Scientist: The target is a citrate synthase from Pseudomonadota, with this sequence: MTTTSIATSDETSITIRGNDLVADLIGGIGFTEMIYLLFTGRRPDKSDMRVLDACLVTLAEHGFTPGAIATRLIADAVPDQMQSAIAGGLLTVGGIYAGSMEGCAQMLVEAVAADDRDAHISAVVADHVARKAPIHGFGHARHKPDDPRSPALLKVAEEAGRSGKYVAALLAFGEEFDRQRGRHMTINATGAIAALLLEIGIEADIARGVALVSRTAGLVGHVLEEKQTRSARAIAEATRKAVPYAPAEN

The starting design is a 66-residue minibinder: SSDALEKKLGQLIIKLLQGVAELKRLYKAYEENGKDPDIEEKIALAENRIEDLTDRIQEQWVKVMS

A model of the two together, with the target as the first chain:
């Protein structure tokens, strides 16, 4: 028989992950705690909440992403269907399995579990350098010496007492990569978030869910702005100018 | 000129859409090939390129709209 541990209700009460919605949750917790509770089935402490909140803030809005563009185009075409615009934007986030955040989280878990962490890290880095392959959670948007989001996130974790074994492994990867390559490679925001979510007990395979929930807030903002200052026509015009008509050849 | 700035913006948007299409192909291949780690690494690289293009589009958007 299929069951659920998310929620139930009767005539007088609503229970969410074993907590009374009315007595304990409404007015008793913030939305970040609710997200943690829904995802993990556990109540977070103040440190967990502070770290998760920083990750959510970081992921909420990144400008004209594929999702933001898709959301704006749908919002312009069907202006009374915000849910359709947001859903369309979220479809561009990709599949449920892959991504640098999930890959970095798995890499950190393996390094921490290894009998000799530093030897494991050295071997992994050597393999990536030899293959010229990307290393999960490292690298930056071009033209920056470092991703400024990463030290900000790591500082939050340190202040909250959540700079533990996964953060240490992340930093060790960074130092080893710099050493073997002879050139600095930034920890990007994806890598920092991967480490921080692990430190607060959020598993790698649900980390993308954190991004999806957070990004929805940014997409709502894009829908609302599109209603005020339309960008869809400018986007269409720019792409039309970039791809000129050419008759087919015989 | 404004035509040149708009054309550059459009070129970046086209590259972004091409990146999304490539990422979709990679996700499909990832599922079909038992979540191959080599494909996973290509996915990570493609996601990094999309983030870079997003930043460049934002910068170019400001130029077009100013």
């Amino acid at each position: 028989m299929t069951t659920t541990s998310i929620a139930t209700s009767d005539e007088t009460s609503i229970t969410i992950r074993g907590n009374d919605l009315v007595a304990d949750l409404i007015g008793g917790i913030g939305f970040t705690e609710m997200i943690y509770l829904l995802f993990t089935g556990r109540r977070p402490d103040k440190s967990d909440m502070r770290v998760l909140d920083a990750c959510l803030v970081t992921l909420a809005e990144h400008g004209f992403t594929p999702g933001a563009i898709a959301t704006r185009l749908i919002a312009d075409a069907v202006p009374d269907q915000m849910q359709s615009a947001i859903a369309g934007g979220l479809l561009t986030v990709g599949g449920i399995y892959a991504g640098s955040m999930e890959g970095c989280a798995q890499m950190l878990v393996e390094a921490v579990a290894a009998d000799d962490r530093d030897a494991h890290i050295s071997a992994v880095v050597a393999d990536h350098v030899a293959r010229k392959a990307p290393i999960h959670g490292f690298g930056h948007a071009r033209h920056k010496p470092d991703d400024p989001r990463s030290p900000a996130l790591l500082k939050v974790a340190e202040e909250a007492g959540r700079s533990g074994k996964y953060v240490a492994a992340l930093l060790a990867f960074g130092e080893e990569f710099d050493r073997q390559r002879g050139r600095h490679m930034t920890i990007n925001a994806t890598g920092a978030i991967a480490a921080l979510l692990l430190e607060i007990g959020i598993e790698a395979d649900i980390a993308r869910g954190v991004a999806l929930v957070s990004r929805t807030a940014g997409l709502v903002g894009h829908v609302l702005e599109e209603k005020q200052t339309r960008s869809a026509r400018a986007i269409a015009e720019a792409t039309r100018k970039a791809v000129p008509y050419a008759p087919a050849e015989n | 000129s404004s035509d040149a700035l708009e054309k550059k913006l459009g070129q970046l948007i086209i590259k972004l859409l091409q990146g999304v299409a490539e990422l979709k192909r990679l996700y499909k291949a990832y599922e079909e090939n038992g979540k191959d780690p080599d494909i996973e690494e290509k996915i990570a690289l493609a996601e990094n390129r999309i983030e870079d293009l997003t930043d460049r589009i934002q910068e170019q958007w400001v130029k077009v709209m100013s």

What does the site look like?

Colleague: It combines helices and loops. The target offers nonpolar surface at F64, P66 and I69, a helical stretch from S231 to A242, and a loop carrying P134, H136, H140 and R142. The binder has two helices, and its starting placement is uncertain. Nothing here is measured: both structures and outcomes are computed predictions.

Scientist: Each round alters the best binder so far, the incumbent. How does W61R, in helix 2, compare with the starting design in affinity?

Colleague: Its predicted affinity matches the start closely. A large aromatic side chain becomes a flexible, positive one, but neither version settles into a reliable position on the target, so there are no contacts to compare. The binder keeps W61.

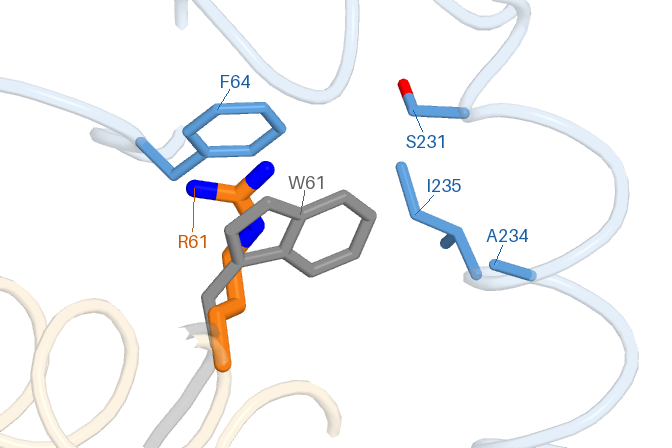
W61R is shown with the old side chain in gray, the new one in orange, and target residues F64, S231, A234 and I235 in blue. Each close-up shows one of several predicted models, with close polar atoms joined by dashes; the text follows the consensus of the predictions, so the two can differ.

Scientist: Would R56L, also in helix 2, make a stronger or a weaker candidate?

Colleague: Neither; the prediction is about equivalent. The leucine only grazes target R142, and the arginine's contacts are unknown while the starting placement is uncertain. Removing a positive charge near another might sound useful, but it brings no clear benefit, and R56 stays.

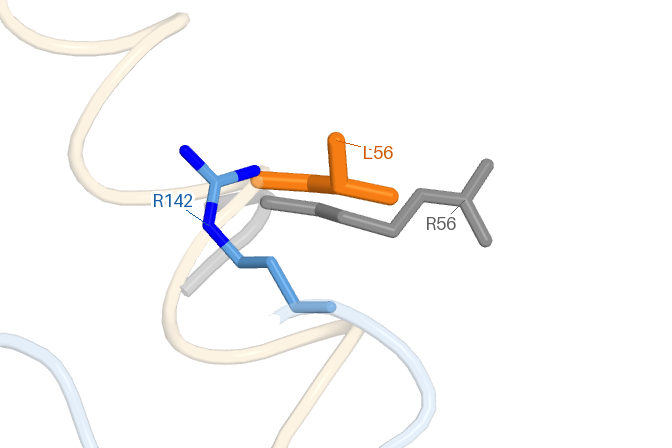
The binder's R56L change is shown beside target R142.

Scientist: Does Q58N disrupt association with the target?

Colleague: No, it is predicted to promote association. The glutamine version has no dependable placement, whereas the asparagine, in helix 2, hydrogen-bonds to the backbone of target H62 and F64. Both side chains end in an amide, but asparagine is one carbon shorter, which probably suits the distance to this loop. The Q58N variant becomes the incumbent.

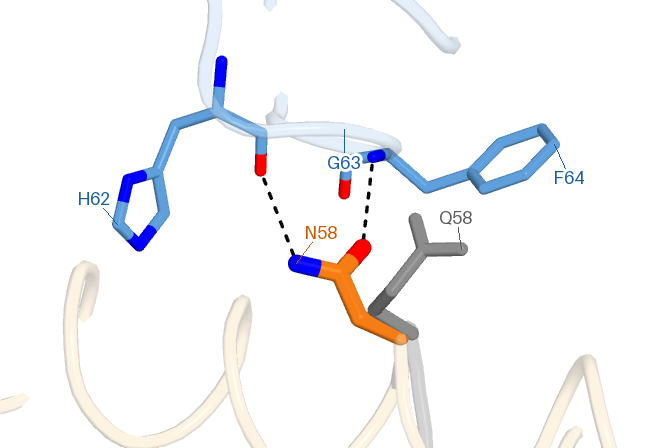
Q58N is shown with target H62, G63 and F64.

Scientist: Is the helix 2 pair N48I and E59H harmful or helpful?

Colleague: Harmful, according to the prediction. Binder N48 has no consistent partner, and isoleucine there merely brushes target P134, F138, G139 and H140. Meanwhile, binder E59 has a salt bridge to target R142, which histidine replaces with no lasting contact. Trading a charge pair for glancing contacts plausibly explains the decline, though the two changes cannot be judged separately. Neither is kept.

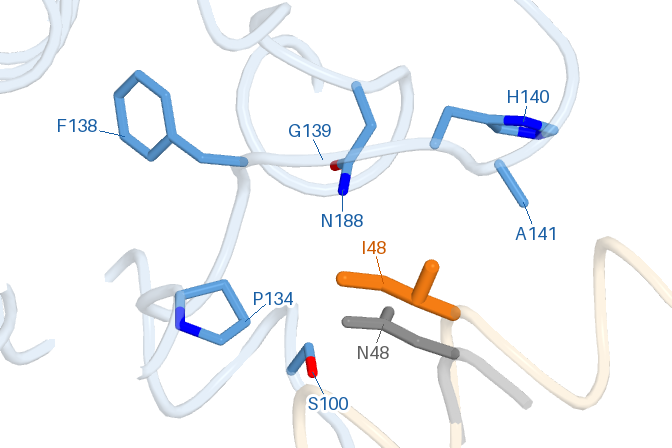
N48I is shown among target residues including P134, F138, G139 and H140.

Scientist: Say whether A44I raises binding.

Colleague: It does, as modelled. Alanine at this helix 2 position hardly reaches target S100 and H136, while isoleucine rests against target P134, I135 and H136. The larger nonpolar side chain probably fills space that a methyl group leaves open. Elsewhere, binder E51 gains a hydrogen bond to target H140, and binder R56 loses its packing against target R142. A44I is carried forward.

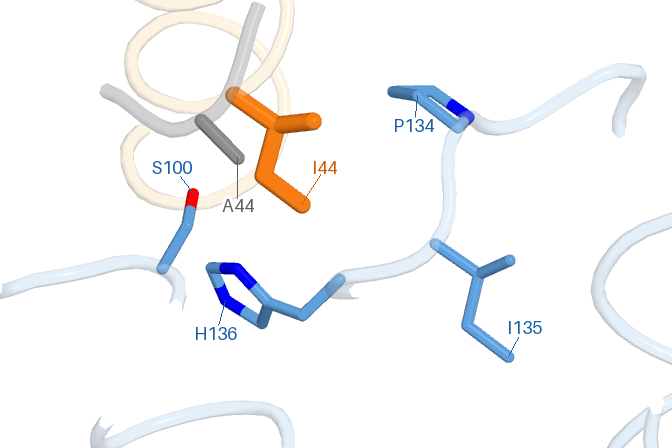
A44I is shown with target S100, P134, I135 and H136.

Scientist: How does D55N compare with that incumbent in affinity?

Colleague: It is predicted to fall short. In helix 2, binder D55 hydrogen-bonds to target H62 and lies against target R142. Asparagine, similar in shape but neutral, keeps the hydrogen bond and loses the R142 contact. That loss may account for the decline in this design, though it doesn't establish a need for negative charge. D55 stays.

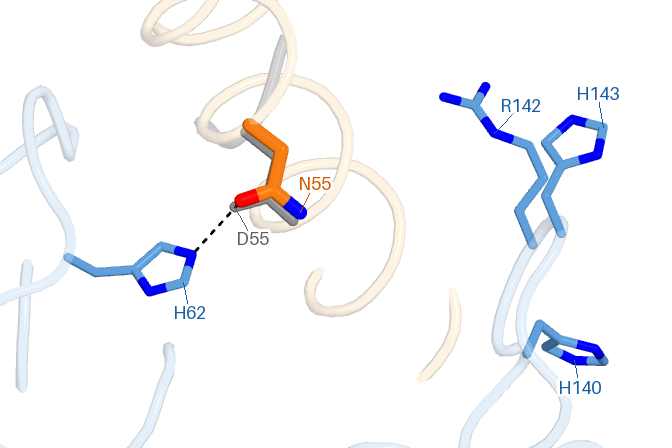
D55N is shown with target H62, H140, R142 and H143.

Scientist: Would I13T, in helix 1, be a stronger or a weaker candidate?

Colleague: Far weaker, the prediction suggests. The isoleucine sits against target T239, whereas threonine only skims target I69, I235 and T239. A smaller, more polar side chain presumably covers this largely nonpolar patch poorly. Binder E47 gains a hydrogen bond to the backbone of target S100, but that doesn't compensate, and I13 is retained.

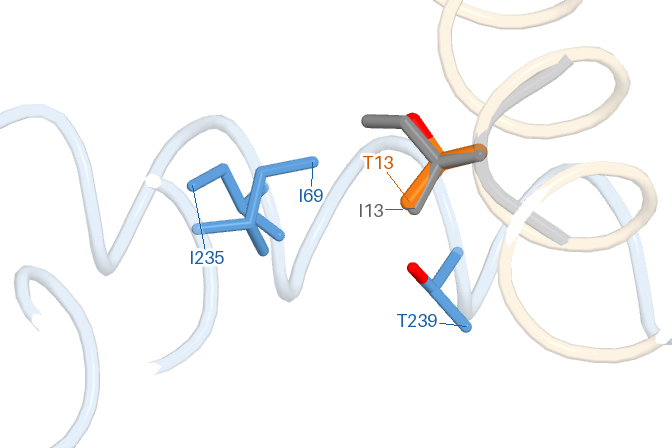
I13T is shown with target I69, I235 and T239.

Scientist: Does L17F, a turn along the same helix, disrupt association?

Colleague: No, modelled association improves. The leucine has no persistent contact with the target, but phenylalanine reaches target P66 and I69. Proline's ring and isoleucine's hydrocarbon branches both suit an aromatic partner, so the gain probably comes from burying more nonpolar surface. L17F joins Q58N and A44I in the incumbent.

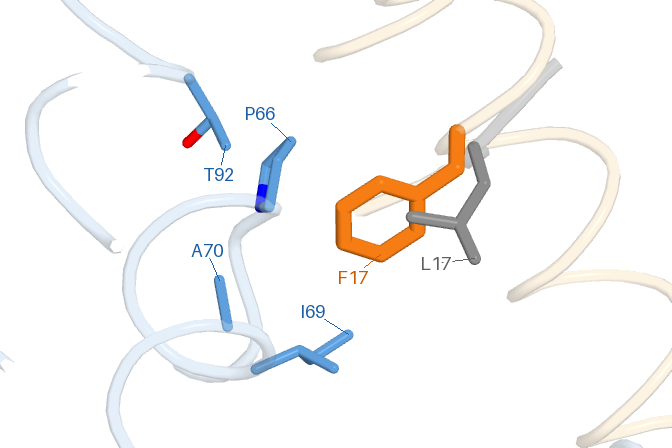
L17F is shown with target P66, I69, A70 and T92.

Scientist: Is L45I harmful or helpful?

Colleague: Neither, going by the prediction. Leucine and isoleucine at this helix 2 position both lean on target P134. They have the same size and differ in branching, a distinction this contact seems to tolerate. The incumbent keeps L45.

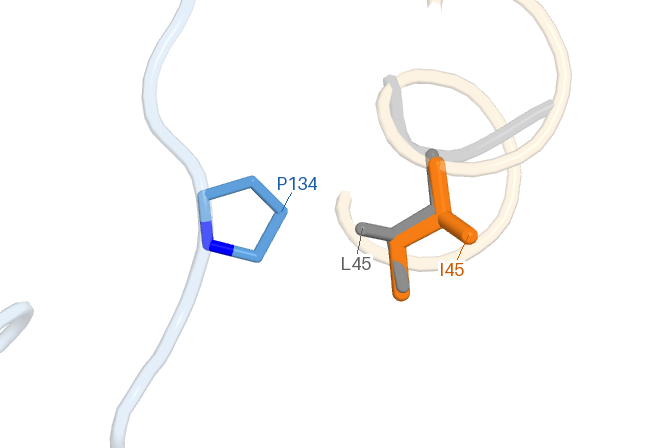
L45I is shown beside target P134.

Scientist: Say whether N58Q raises binding.

Colleague: It doesn't; it lowers predicted binding. Binder N58 hydrogen-bonds to the backbone of target H62 and F64, while the restored glutamine holds only F64. This agrees with the earlier round at this position. Hydrogen bonds depend on distance and angle, and the extra carbon probably leaves the amide less well aligned. N58 stays.

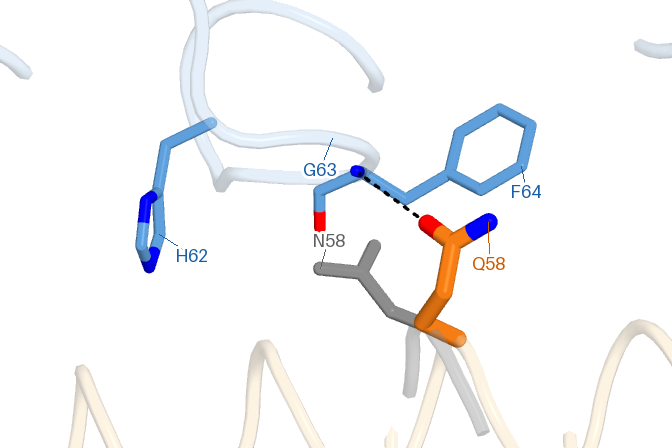
N58Q is shown with target H62, G63 and F64.

Scientist: How does G10E, in helix 1, compare with the incumbent?

Colleague: It falls far short in predicted affinity. The glycine makes light contact with target A238, T239 and A242, and with glutamate the binder can no longer be placed reliably. Glycine has no side chain, so it may let the binder and target helices approach more closely than a larger residue allows. The change is dropped.

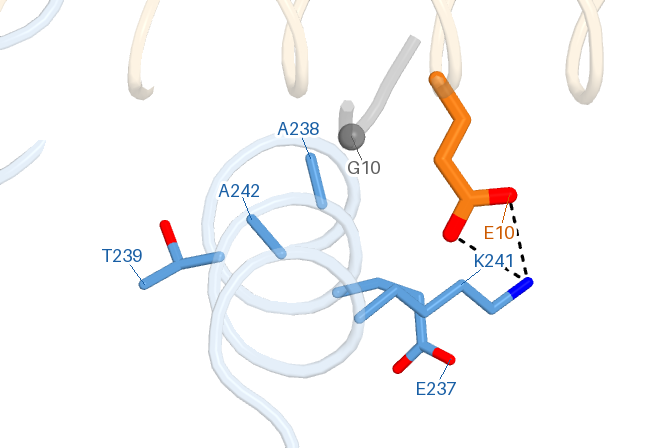
G10E is shown with target E237, A238, T239, K241 and A242.

Scientist: Would K24R be a stronger or a weaker candidate?

Colleague: Neither; its computed binding is about the same. Binder K24, in helix 1, hydrogen-bonds to the backbone of target L91. Arginine preserves the positive charge but finds no regular partner. The contacts don't explain why losing that bond costs so little. K24 remains.

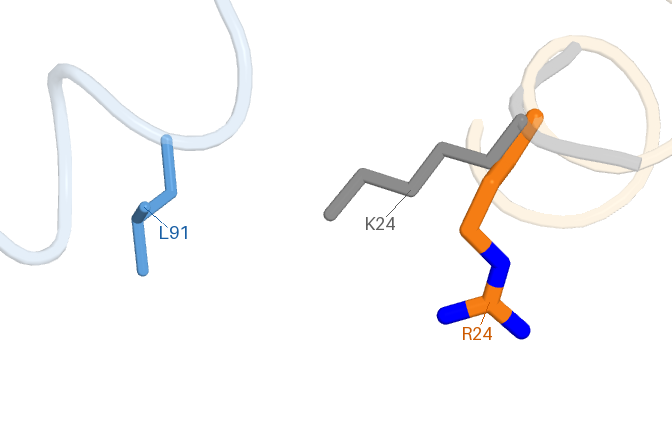
K24R is shown beside target L91.

Scientist: Does G10F disrupt association?

Colleague: Yes, severely, in the prediction. Glycine's light contacts with target A238, T239 and A242 again give way to an uncertain placement. Since a charged side chain and a nonpolar one both fare badly, lack of room is the likeliest shared cause. A position can matter greatly while making little contact, and G10 is kept.

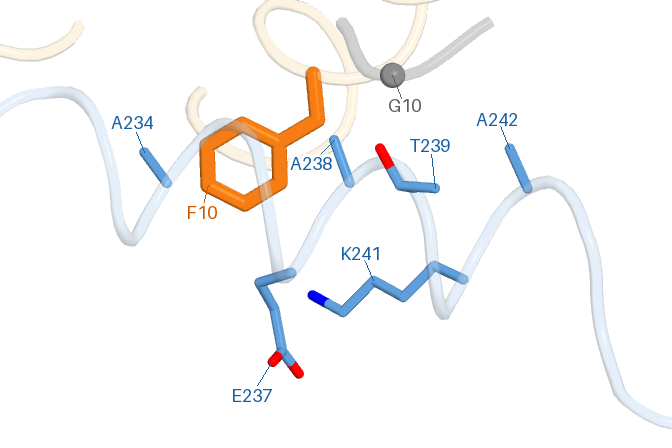
G10F is shown with target residues including A234, A238, T239 and A242.

Scientist: Are L16Q and Y27E together, both in helix 1, harmful or helpful?

Colleague: Helpful, as predicted. Binder L16 rests on target P66, and glutamine preserves that contact while adding a hydrogen bond to the backbone of target F64. Binder Y27 lies against target G95 and G99 and hydrogen-bonds to their backbone, whereas glutamate just brushes target G94 and G95.

Elsewhere, binder I13 gains packing with target I69 and binder I57 with target F64, while binder W61 loses its contact with target A234. The new bond and shifted packing may outweigh what the tyrosine supplies, but neither change can take the credit alone. Both enter the incumbent.

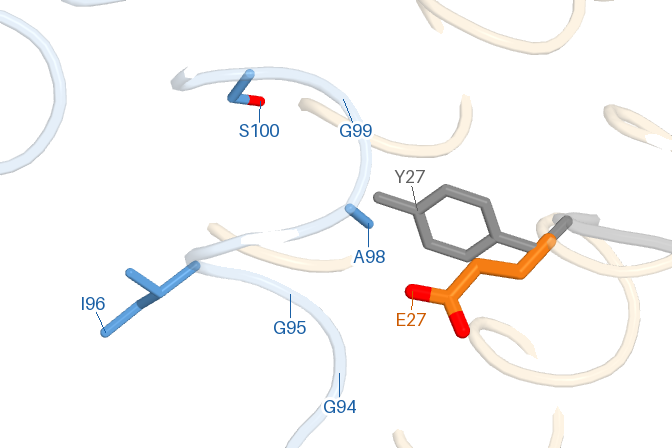
Y27E is shown with target residues including G94, G95 and G99.

Scientist: Say whether E6K raises binding.

Colleague: It doesn't; predicted binding is flat. In helix 1, the glutamate lies along target K241 and forms a salt bridge with it. Lysine still touches K241, but also contacts target E237 and makes its salt bridge there. With both charges available on the target helix, one pairing apparently substitutes for the other. E6 stays.

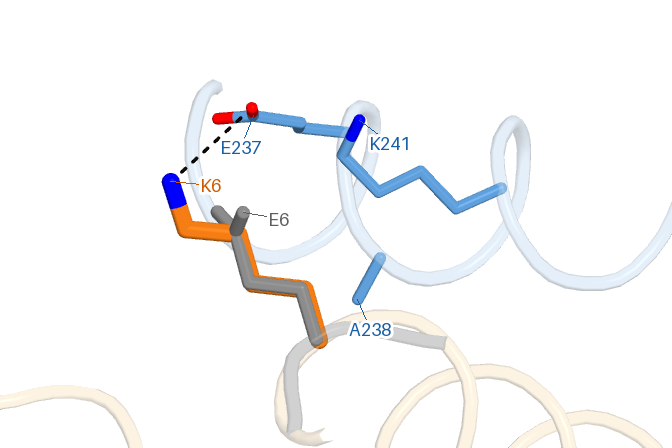
E6K is shown with target E237, A238 and K241.

Scientist: How does D55S compare with the incumbent in affinity?

Colleague: The two are predicted to match closely. In this incumbent, binder D55 hydrogen-bonds to target H62. The smaller serine gives up that bond and sits against target R142, which may be a roughly even exchange. The change is not carried forward.

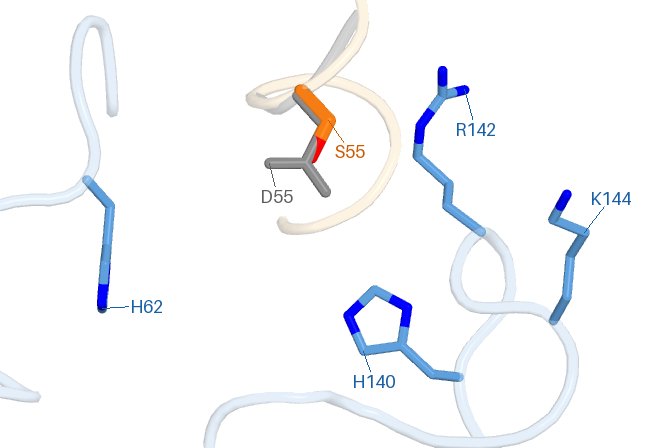
D55S is shown with target H62, H140, R142 and K144.

Scientist: Would D55Y be a stronger or a weaker candidate?

Colleague: Neither; it is expected to bind about equally. In place of aspartate's hydrogen bond to target H62, tyrosine spreads across target H62, H140, R142 and H143 and hydrogen-bonds to H143. The broader contact brings no clear gain, so D55 stays. Serine and tyrosine are both neutral, so charge alone is an unlikely explanation for asparagine's decline. Both touch target R142 where asparagine doesn't, although that round involves a different incumbent.

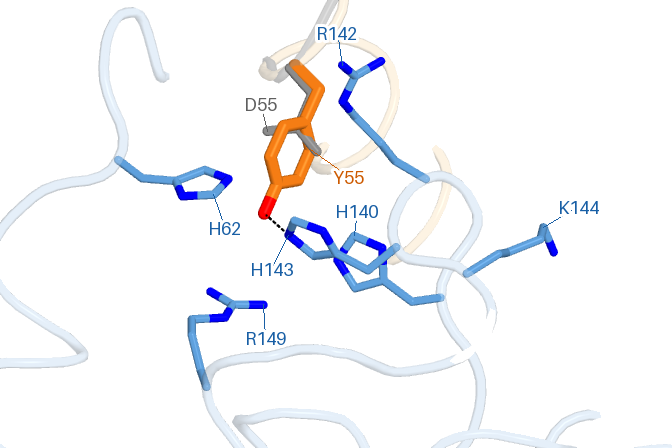
D55Y is shown with target residues including H62, H140, R142 and H143.

Scientist: Does combining V20R in helix 1 with E47Q in helix 2 disrupt association?

Colleague: Yes, predicted association weakens. Binder V20 nestles against target P66 and T92, and arginine retains only T92. Binder E47 contacts target G95 and hydrogen-bonds to target S100. Glutamine keeps the S100 bond, shifts its packing to target I96 and bonds to that residue's backbone.

Binder I14 also gains contact with target T239, while binder K24 loses its bond to the backbone of target L91. A long, charged arginine may fit poorly where a compact valine sits, but the pair doesn't isolate that effect. Neither change is kept.

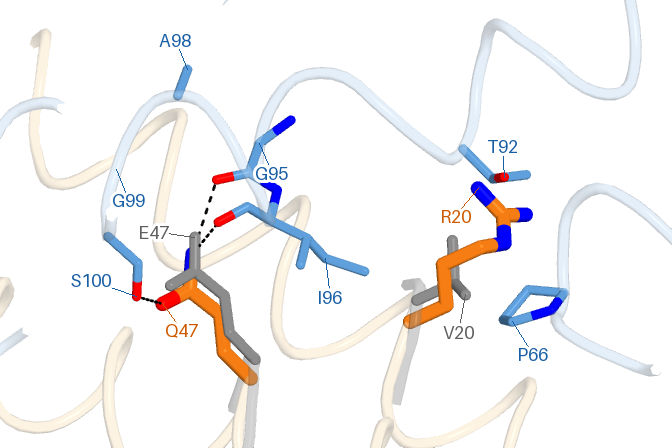
V20R and E47Q are shown with target residues including P66, T92, G95, I96 and S100.

Scientist: Which design is best overall?

Colleague: The one carrying L16Q, L17F, Y27E, A44I and Q58N. It is predicted to bind far better than the start, and its interface is modelled with confidence. Its sequence is: SSDALEKKLGQLIIKQFQGVAELKRLEKAYEENGKDPDIEEKIILAENRIEDLTDRINEQWVKVMS

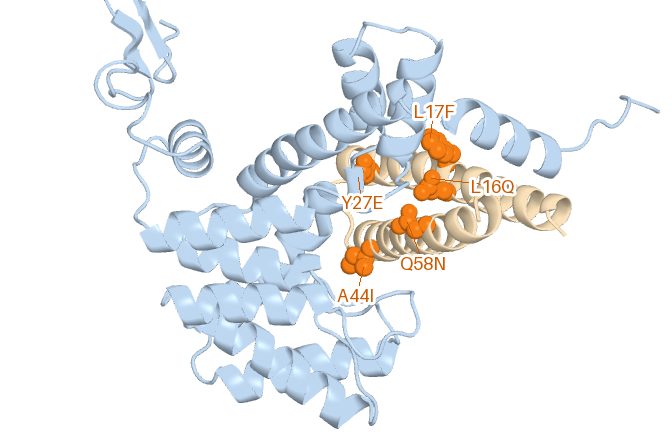
The whole final complex shows the target in pale blue and the binder in pale orange, with side chains that differ from the start as orange spheres.

Scientist: What does this target want from a binder?

Colleague: On helix 1, the predictions favor glycine at position 10, facing the target helix, followed by nonpolar side chains. Binder I13 meets target I69 and T239, binder F17 covers target P66, I69 and A70, and binder V20 meets target P66 and T92. On helix 2, they favor isoleucine over alanine at position 44, against target P134 and H136. Binder I57 and W61 cover target F64, though their individual worth is unsettled.

They also favor amides that reach the target's backbone: binder N58 at target H62 and F64, and binder Q16 at target F64, the latter supported only together with Y27E. Acidic residues meet the target's positive charges in the model, with binder D3 and E6 at target K241, binder E41 at target R131, binder E51 at target R149, and binder D52 and E59 at target R142. Binder positions 6, 24, 45 and 55 tolerate some alternatives without gaining from them.

In the binder, the predictions argue most strongly against bulk at position 10 and a small polar residue such as threonine at 13. They also disfavor glutamine at 58, asparagine at 55, and the combinations N48I with E59H and V20R with E47Q.